A nanobody against a Reinekea PilZ domain

An asparagine in a short loop, followed by two glycines, stands out in an otherwise largely hydrophobic site on this target, a PilZ domain-containing protein from Reinekea. The binder is a nanobody of 124 residues. The structures and all effects on binding come from prediction, so they are plausible estimates and not measurements.

Target sequence: MDDDQRQHPRTPIKMIVQMTLDQGQGLRVETRDISNGGIGIHRPTTPVTDWCVGMKVQAKIVGLPIEGPELTLSVVNISAARIGLKIL

Starting nanobody: QVQLQESGGGLVQAGGSLRLSCTVSGRILSNGIMGWFRQAAGKGREFVAAMSWSDGSTYHTDSVKGRFTISKDSAKNTMYLQMNSLKPEDTAVYYCAHGVLLSSRRKLFLFLNWGQGTQVTVSS

Backbone model:
């Protein structure tokens, strides 16, 4: 993914995100990068859902020394390897 | 991995000043946030102040605004907390923390690494 044309630079970082999808399905994904207002995840290899732009998910970053915030995320881009999410 | 070491705590009279230091070993993330928290005996850990490492923006809890100043020395990979006009209620173990900015608009931070803490005791 292009890194120099973005409004907010991406920081590579690996964290585990617990997601809850529209129908209540739980999904754990790994972040690829974080930016101001955005989270990139590695696209899951297991077909749990059909990802689409505008799709909203609930999420929490897990495995931290102090619990992270509850997040509402919206899918803003989709590629073969990466899903881009906006923090609402 | 980022490791953090606080120093500069001690005993000080009310109205006095103290400067805490947090030395960072390892790489501070480009979207990094450095913060100070404190924990008084028998209480939860509370936010004191934070600084965006990239642009220097600072955040302070209301009870310390105007008295505490967060700053950095990038050449030494060190963050400081200058504490002035200290009060007995500032007595606590002070922790530095490193994390990432999730959203500046939402003022959301995510803290990943913590120091061991340094005791500050303010006598009346």
């Amino acid at each position: 993914m292009d890194d120099d044309q973005r409004q907010h630079p991406r920081t590579p970082i690996k964290m585990i995100v617990q997601m809850t999808l529209d129908q209540g399905q739980g999904l754990r994904v790994e972040t690829r990068d974080i930016s101001n207002g955005g989270i990139g995840i590695h696209r899951p290899t297991t077909p749990v859902t059909d990802w689409c732009v505008g799709m909203k998910v609930q999420a929490k970053i897990v495995g931290l020394p102090i619990e992270g915030p509850e997040l509402t995320l919206s899918v803003v881009n989709i590629s073969a390897a990466r899903i881009g999410l906006k923090i609402l | 991995q980022v490791q953090l070491q606080e120093s500069g705590g001690g005993l000080v009279q009310a109205g006095g000043s103290l400067r805490l230091s947090c030395t960072v070993s390892g790489r501070i993330l480009s979207n990094g946030i450095m913060g100070w928290f404190r924990q008084a005996a028998g209480k939860g850990r509370e936010f004191v102040a934070a600084m965006s490492w990239s642009d220097g923006s600072t955040y302070h809890t209301d009870s310390v605004k105007g008295r505490f100043t967060i700053s950095k020395d990038s050449a030494k990979n060190t963050m400081y907390l200058q504490m002035n006009s200290l009060k007995p209620e500032d007595t606590a173990v002070y922790y530095c923390a490193h994390g990432v900015l999730l959203s500046s608009r939402r003022k959301l931070f995510l803290f990943l690494n913590w120091g061991q803490g340094t005791q500050v005791t303010v006598s009346s």

Numbering runs sequentially along each chain, not by an antibody scheme. Every swap is in the nanobody, and target residues are labelled as such. Each round is compared with the working design, the best so far.

At the start, CDR3 supplies most of the interface. S104 hydrogen-bonds to that asparagine, target N36, while L101 rests against it. L102 and L110 lie on hydrophobic side chains, and R105 and R106 reach the backbone of target I87 and L88. In CDR1, L29 and S30 meet target T11, and framework W114 sits against target P65 and I66.

Round 1. V100T, R105E and L112G, all in CDR3, are predicted to destabilize the complex severely. Beforehand, V100 grazes target I13, R105 hydrogen-bonds to the backbone of target I87, and L112 brushes target I13, M15, L64 and P65. The variant cannot be placed reliably. Less hydrophobic surface and a reversed charge could both matter, but their effects cannot be separated.

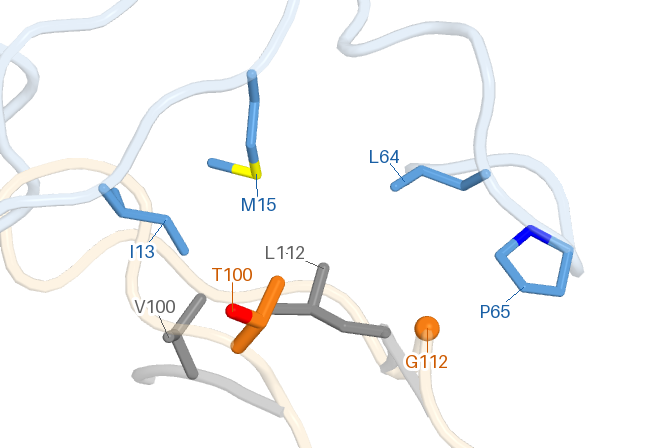
L112G and V100T overlaid on the earlier pose near target I13, M15, L64 and P65, with old side chains gray, new ones orange and target residues blue. Each close-up shows one of several predicted models, with close polar atoms joined by dashes; the text goes by what most predictions agree on, which may be fewer bonds.

Round 2. With L102D in CDR3, predicted affinity decreases sharply. The leucine lies against target I34 and P69 and makes a backbone-to-backbone hydrogen bond with target G37. With aspartate, no dependable pose emerges. The likely cause is the cost of taking a charged group out of water and setting it among nonpolar side chains.

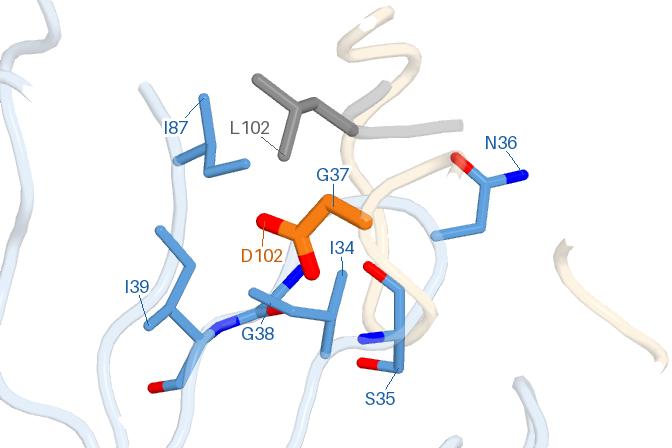
L102D overlaid on the earlier pose, with target I34, N36, G37 and I87.

Round 3. S104T, R106G and L110A in CDR3 give a predicted loss. T104 keeps both of the serine's hydrogen bonds to target N36 and adds some packing. G106 gives up the arginine's hydrogen bond and packing at target L88. Where L110 covers target M15, I61 and L64, alanine only skims the last two. V100, L102 and L108 pick up contacts, apparently too little to make up for the two shortened side chains.

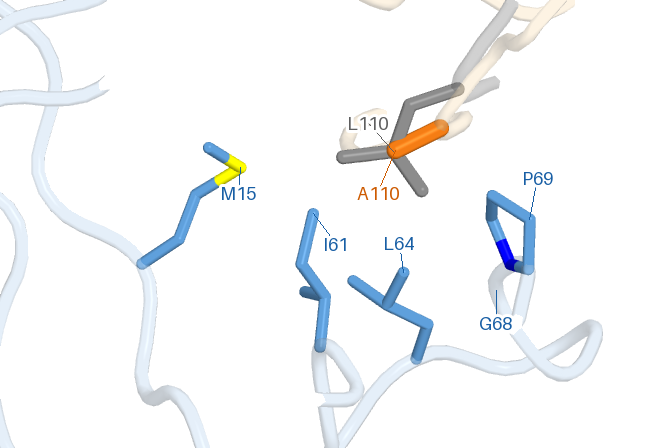
L110A with target M15, I61 and L64.

Round 4. V100L in CDR3 is predicted to strengthen binding. Valine only just reaches target I13, whereas leucine nestles against target T11, I13 and I34. Its extra carbon probably lets it fill nonpolar space that valine leaves open. Nanobody N31 also gains a hydrogen bond to the backbone of target P9. L100 enters the working design.

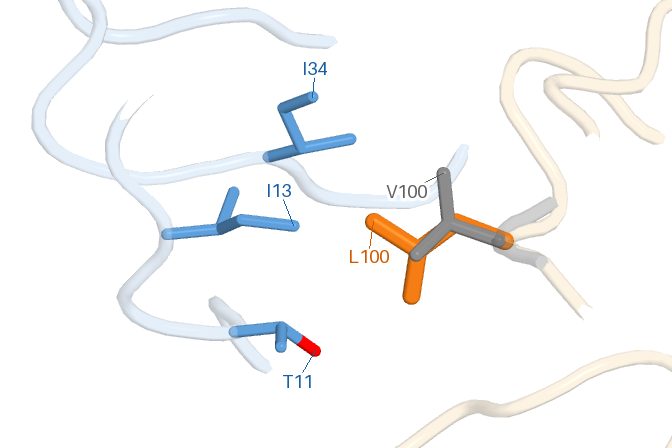
V100L with target T11, I13 and I34.

Round 5. The CDR3 pair S104P and F109L brings a large predicted loss. S104 bonds to target N36 through both backbone and side chain, while F109 has only a glancing contact with target P69. The variant's placement is uncertain. Proline has neither a hydroxyl nor a backbone NH and restricts the loop's shape, which makes it the likelier cause, although F109L may contribute.

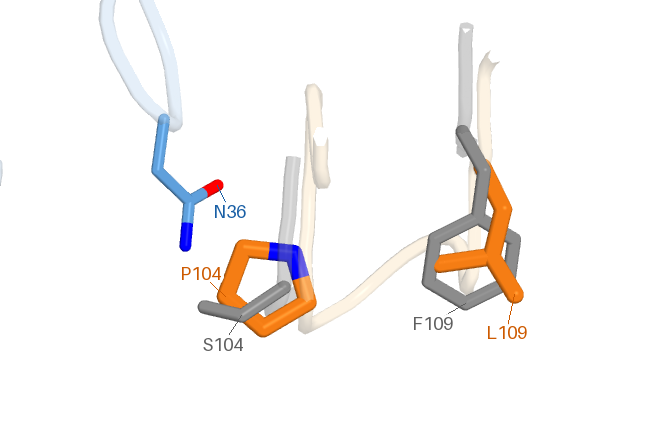
S104P and F109L, with target N36.

Round 6. L102I with S103D, both in CDR3, is inferior by the score. In the working design, L102 contacts target I34, P69, L71 and I87. Isoleucine keeps the backbone bond to target G37 but loses that packing, perhaps because it branches closer to the backbone. S103 lightly touches target N36, G37 and I87, and D103 settles against I87, a poor partner for a charge. The N31 bond and the contact of L100 with target I13 also disappear. Either swap could be responsible.

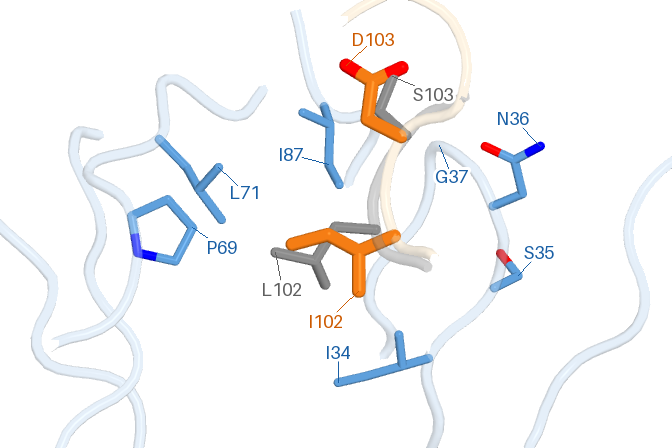
L102I and S103D with target I34, G37, P69, L71 and I87.

Round 7. R106L in CDR3 is predicted to weaken binding greatly. Arginine both lies along target L88 and hydrogen-bonds to its backbone. Leucine cannot make that side-chain bond, and the model finds no convincing arrangement for the complex. The arginine's polar tip therefore seems important. Glycine in round 3 also lacks it, however, and the contacts do not explain why that variant suffers less.

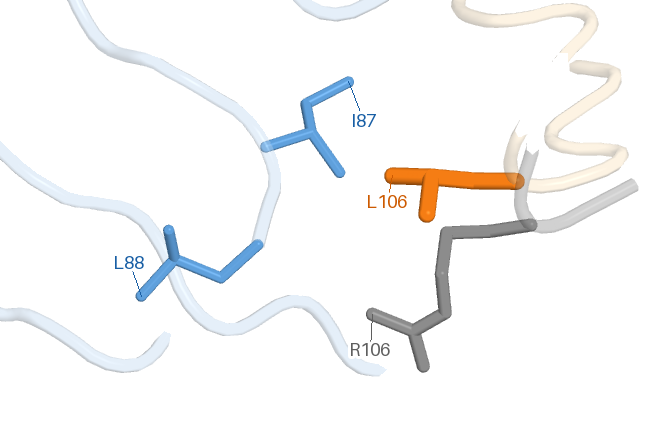
R106L overlaid on the earlier pose, with target I87 and L88.

Round 8. R105W in CDR3 leaves predicted affinity essentially unchanged. By now R105 has lost its starting hydrogen bond and merely brushes target I87 and L88. Tryptophan makes no lasting contact, and the N31 bond to target P9 drops out. Neither interaction appears to count for much, and the working design keeps R105.

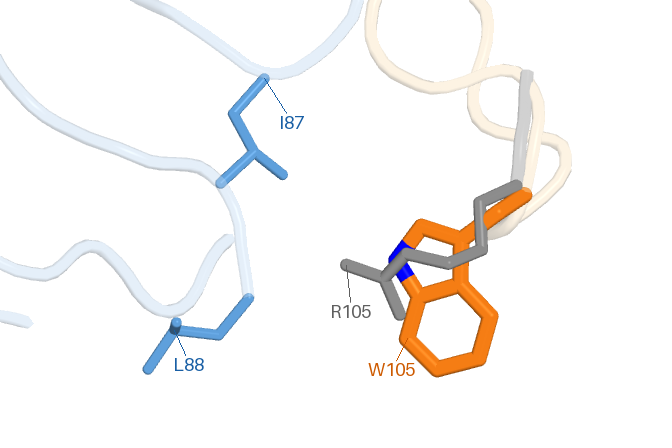
R105W with target I87 and L88.

Round 9. Under L102F and S104R in CDR3, predicted affinity decreases steeply. The swaps replace the leucine seated among target I34, P69, L71 and I87 and the serine bonded to target N36. No trustworthy pose results. Both new side chains are bulkier, so crowding is plausible, and arginine also removes the small hydroxyl that suits the asparagine's amide.

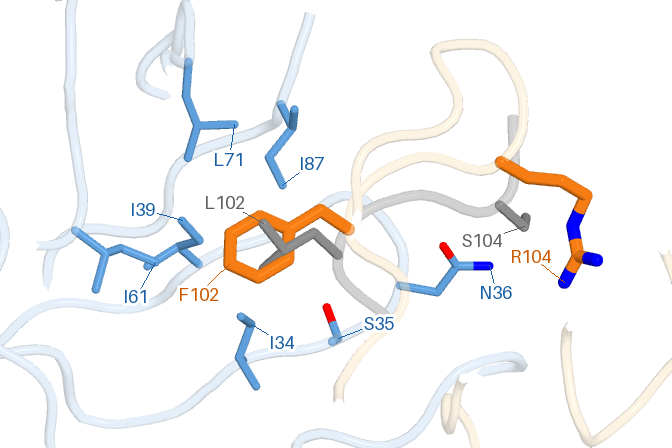
L102F and S104R with target I34, N36, L71 and I87.

Round 10. L29Y in CDR1 and L101I in CDR3 yield a predicted gain. L29 at this stage only skims target I13, while the tyrosine lies against target T11, probably helped by its broad ring. I101 rests on target N36 just as leucine does. L108 gains contact with target P69, and the N31 bond is lost. The tyrosine makes the more visible change, but its share is not isolated. Both swaps are carried forward.

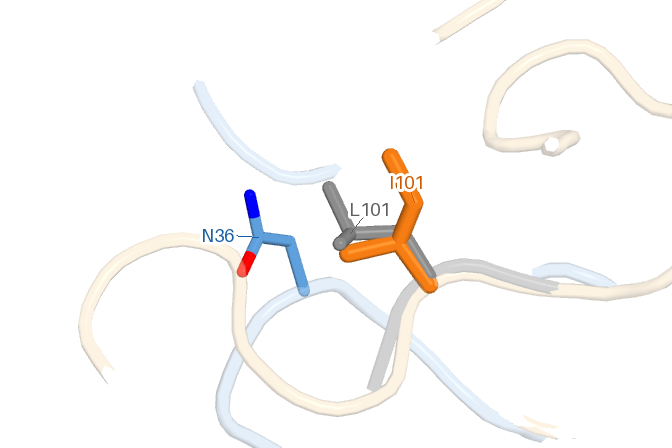
L101I with target N36.

Round 11. F109Y in CDR3 is predicted to destabilize the complex. Phenylalanine just grazes target P69, and tyrosine has no persistent contact with the target. So small a change in contacts does not explain the result. The added hydroxyl may affect how the loop sits.

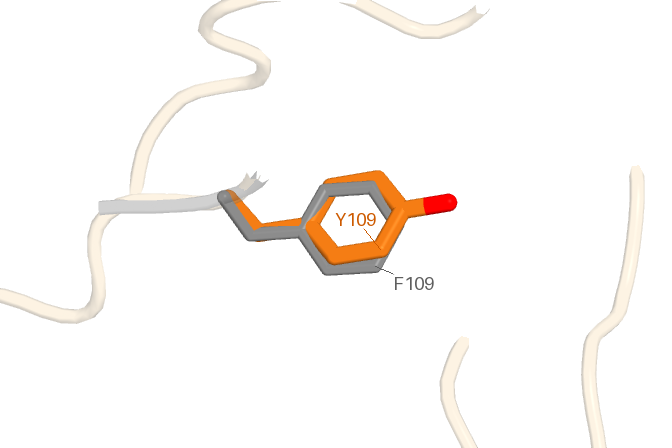
F109Y, with no target residue close enough to be drawn.

Round 12. L110V in CDR3 comes out about level by the score. Leucine contacts target I61 and L64, while valine contacts target M15 and I61. Meanwhile L102 reaches target I61 and L112 reaches target L64. The patch seems to accept a somewhat smaller aliphatic group, with neighbours taking up the slack. L110 stays.

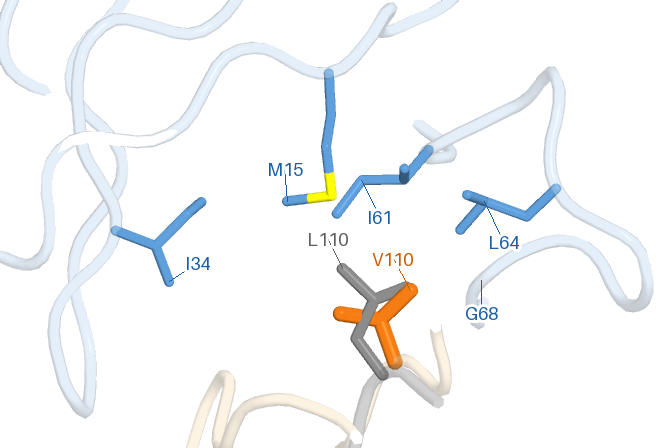
L110V with target M15, I61 and L64.

Round 13. Y29F in CDR1 and L102F in CDR3 are together predicted to weaken binding. F29 keeps target T11 and adds I13. F102 retains the leucine's contacts with target I34, P69 and L71 and its bond to G37, and adds I61 and I87. However, L108 lets go of target P69, and W114 of target P65. The ring at 102 may gain its contacts by displacing other parts of the nanobody, though the missing hydroxyl at 29 could also matter. Since F102 can be placed here, S104R looks the more suspect swap in round 9.

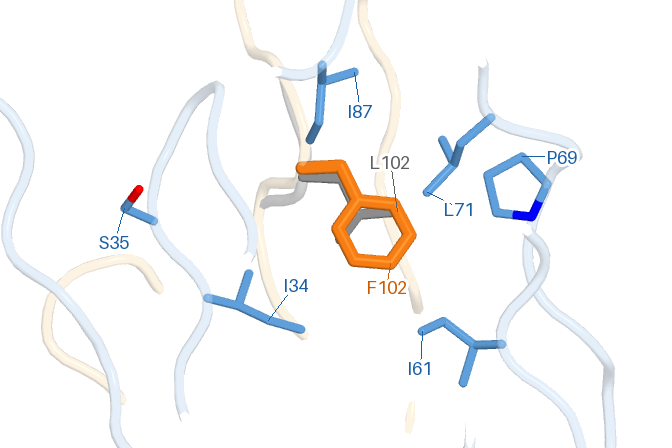
L102F with target I34, I61, P69, L71 and I87.

Round 14. S104H and F109Y in CDR3 produce a predicted loss. Histidine keeps the backbone hydrogen bond to target N36 but lacks the serine's side-chain bond. Y109, like phenylalanine, makes only marginal contact with target P69. F109Y is already unfavorable alone, so the cost of the missing bond cannot be read from this pair.

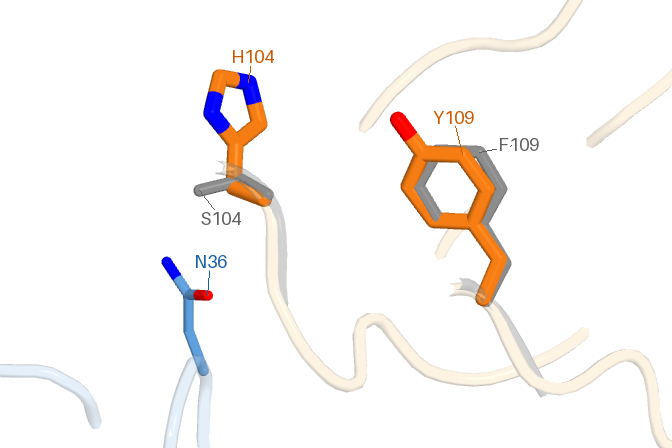
S104H and F109Y, with target N36.

Round 15. With S30R and M34L in CDR1 and L112I in CDR3, predicted affinity increases. S30 by now only brushes target P9 and T11, whereas the longer arginine lies against P9. Nanobody residue 34 has no regular target contact in either form. I112 remains peripheral, grazing target I13 and L64 where leucine also grazes M15 and P65. Y29 extends onto target I13. Better CDR1 packing is a reasonable explanation, but no single swap can be credited. All three join the working design.

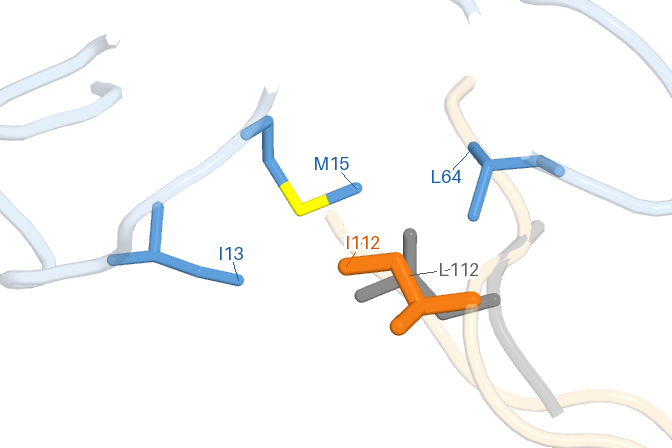
L112I with target I13, M15 and L64.

Round 16. R105F and L110K in CDR3 are far inferior by the score. R105 has only a faint contact with target I87 and L88, while L110 sits on target I61 and L64. The variant has no well-defined pose. Position 105 tolerates an aromatic ring in round 8, so the more probable cause is lysine's charge on a hydrophobic patch.

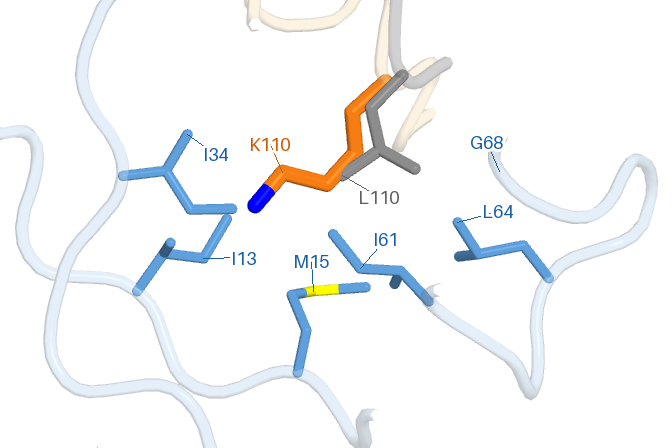
L110K overlaid on the earlier pose, with target M15, I61 and L64.

Round 17. K107P and F111P in CDR3 lead to a heavy predicted loss. Residue 107 stays clear of the target before and after. F111 skims target L64 and I66, and P111 presses on I66. New contacts form from framework R45 to target P65, L102 to target I87, and I112 to target I13. But L100 leaves target T11, and L102 loses both target I34 and its backbone bond to G37. The prolines probably reshape the loop and unseat these central residues.

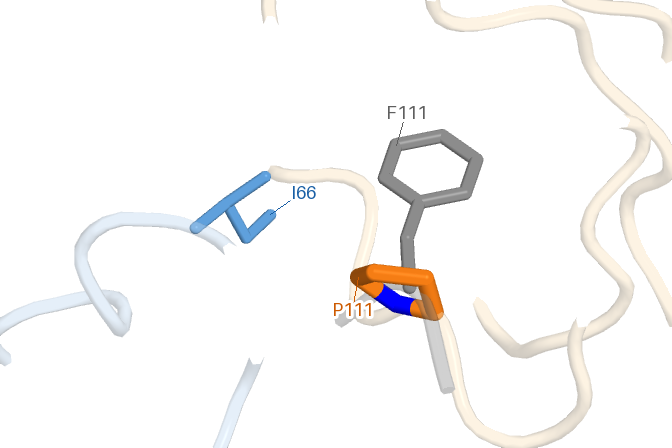
F111P with target I66.

Round 18. Y29F in CDR1, with L100W and F111Y in CDR3, is predicted to destabilize the complex greatly. The whole nanobody shifts. Residue 29 moves from target T11 and I13 to P69, and residue 100 from target T11, I13 and I34 to the loop spanning I66 to P69. Residue 111 trades light contact with target L64 and I66 for light contact with N36, G37 and I87. R30, R45 and L102 each lose a contact. Tryptophan may be too large for the space leucine fills, though it is not tested alone.

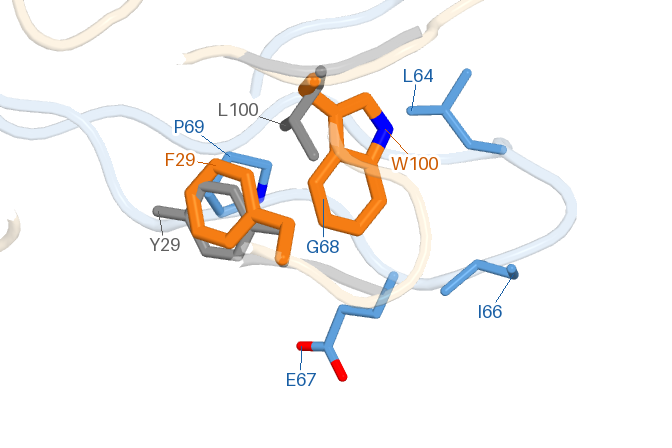
L100W and Y29F with target L64 and I66 to P69, the old binder overlaid on the new pose.

The best design is the one from round 15, carrying L29Y, S30R, M34L, V100L, L101I and L112I. It is far superior to the start by the score, and its interface is modelled with confidence.

Final nanobody: QVQLQESGGGLVQAGGSLRLSCTVSGRIYRNGILGWFRQAAGKGREFVAAMSWSDGSTYHTDSVKGRFTISKDSAKNTMYLQMNSLKPEDTAVYYCAHGLILSSRRKLFLFINWGQGTQVTVSS

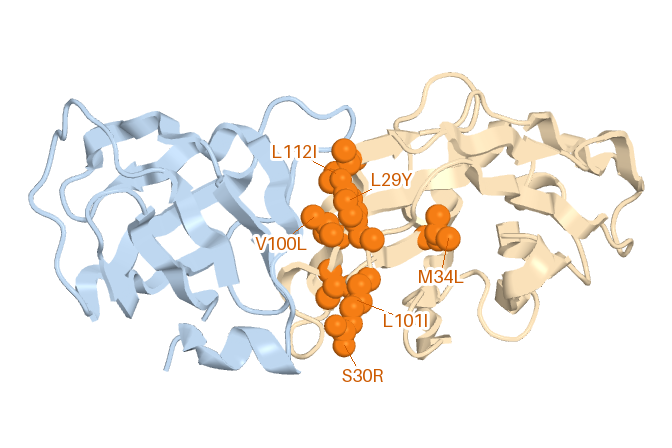
The whole final complex, with the target pale blue, the binder pale orange and side chains that differ from the start as orange spheres.

The predictions favor medium-sized aliphatic side chains at the centre of this site. Leucine suits position 100, against target T11, I13 and I34, and position 102, against target I34, P69 and L71, with its backbone bonded to G37. Position 110, by target I61, takes leucine or valine about equally.

Two polar contacts accompany this core: a small hydroxyl residue at 104 that bonds to target N36, and arginine at 106 reaching the backbone of target L88. Around the rim, the favored design sets Y29 on target T11 and I13, R30 on target P9, L108 on target P69, and framework R45 and W114 on the target's P65–I66 loop. Position 105 appears to contribute little, while 109 prefers phenylalanine to tyrosine despite its scant contact.

The predictions argue against charge at 102 and against leucine at 106. On the weaker evidence of combined swaps, they also discourage charge or a very small side chain at 110, large rings at 100 or 102, bulky residues at 104, and prolines in CDR3. Added contacts are not enough when they come at the expense of those that already seat the loop.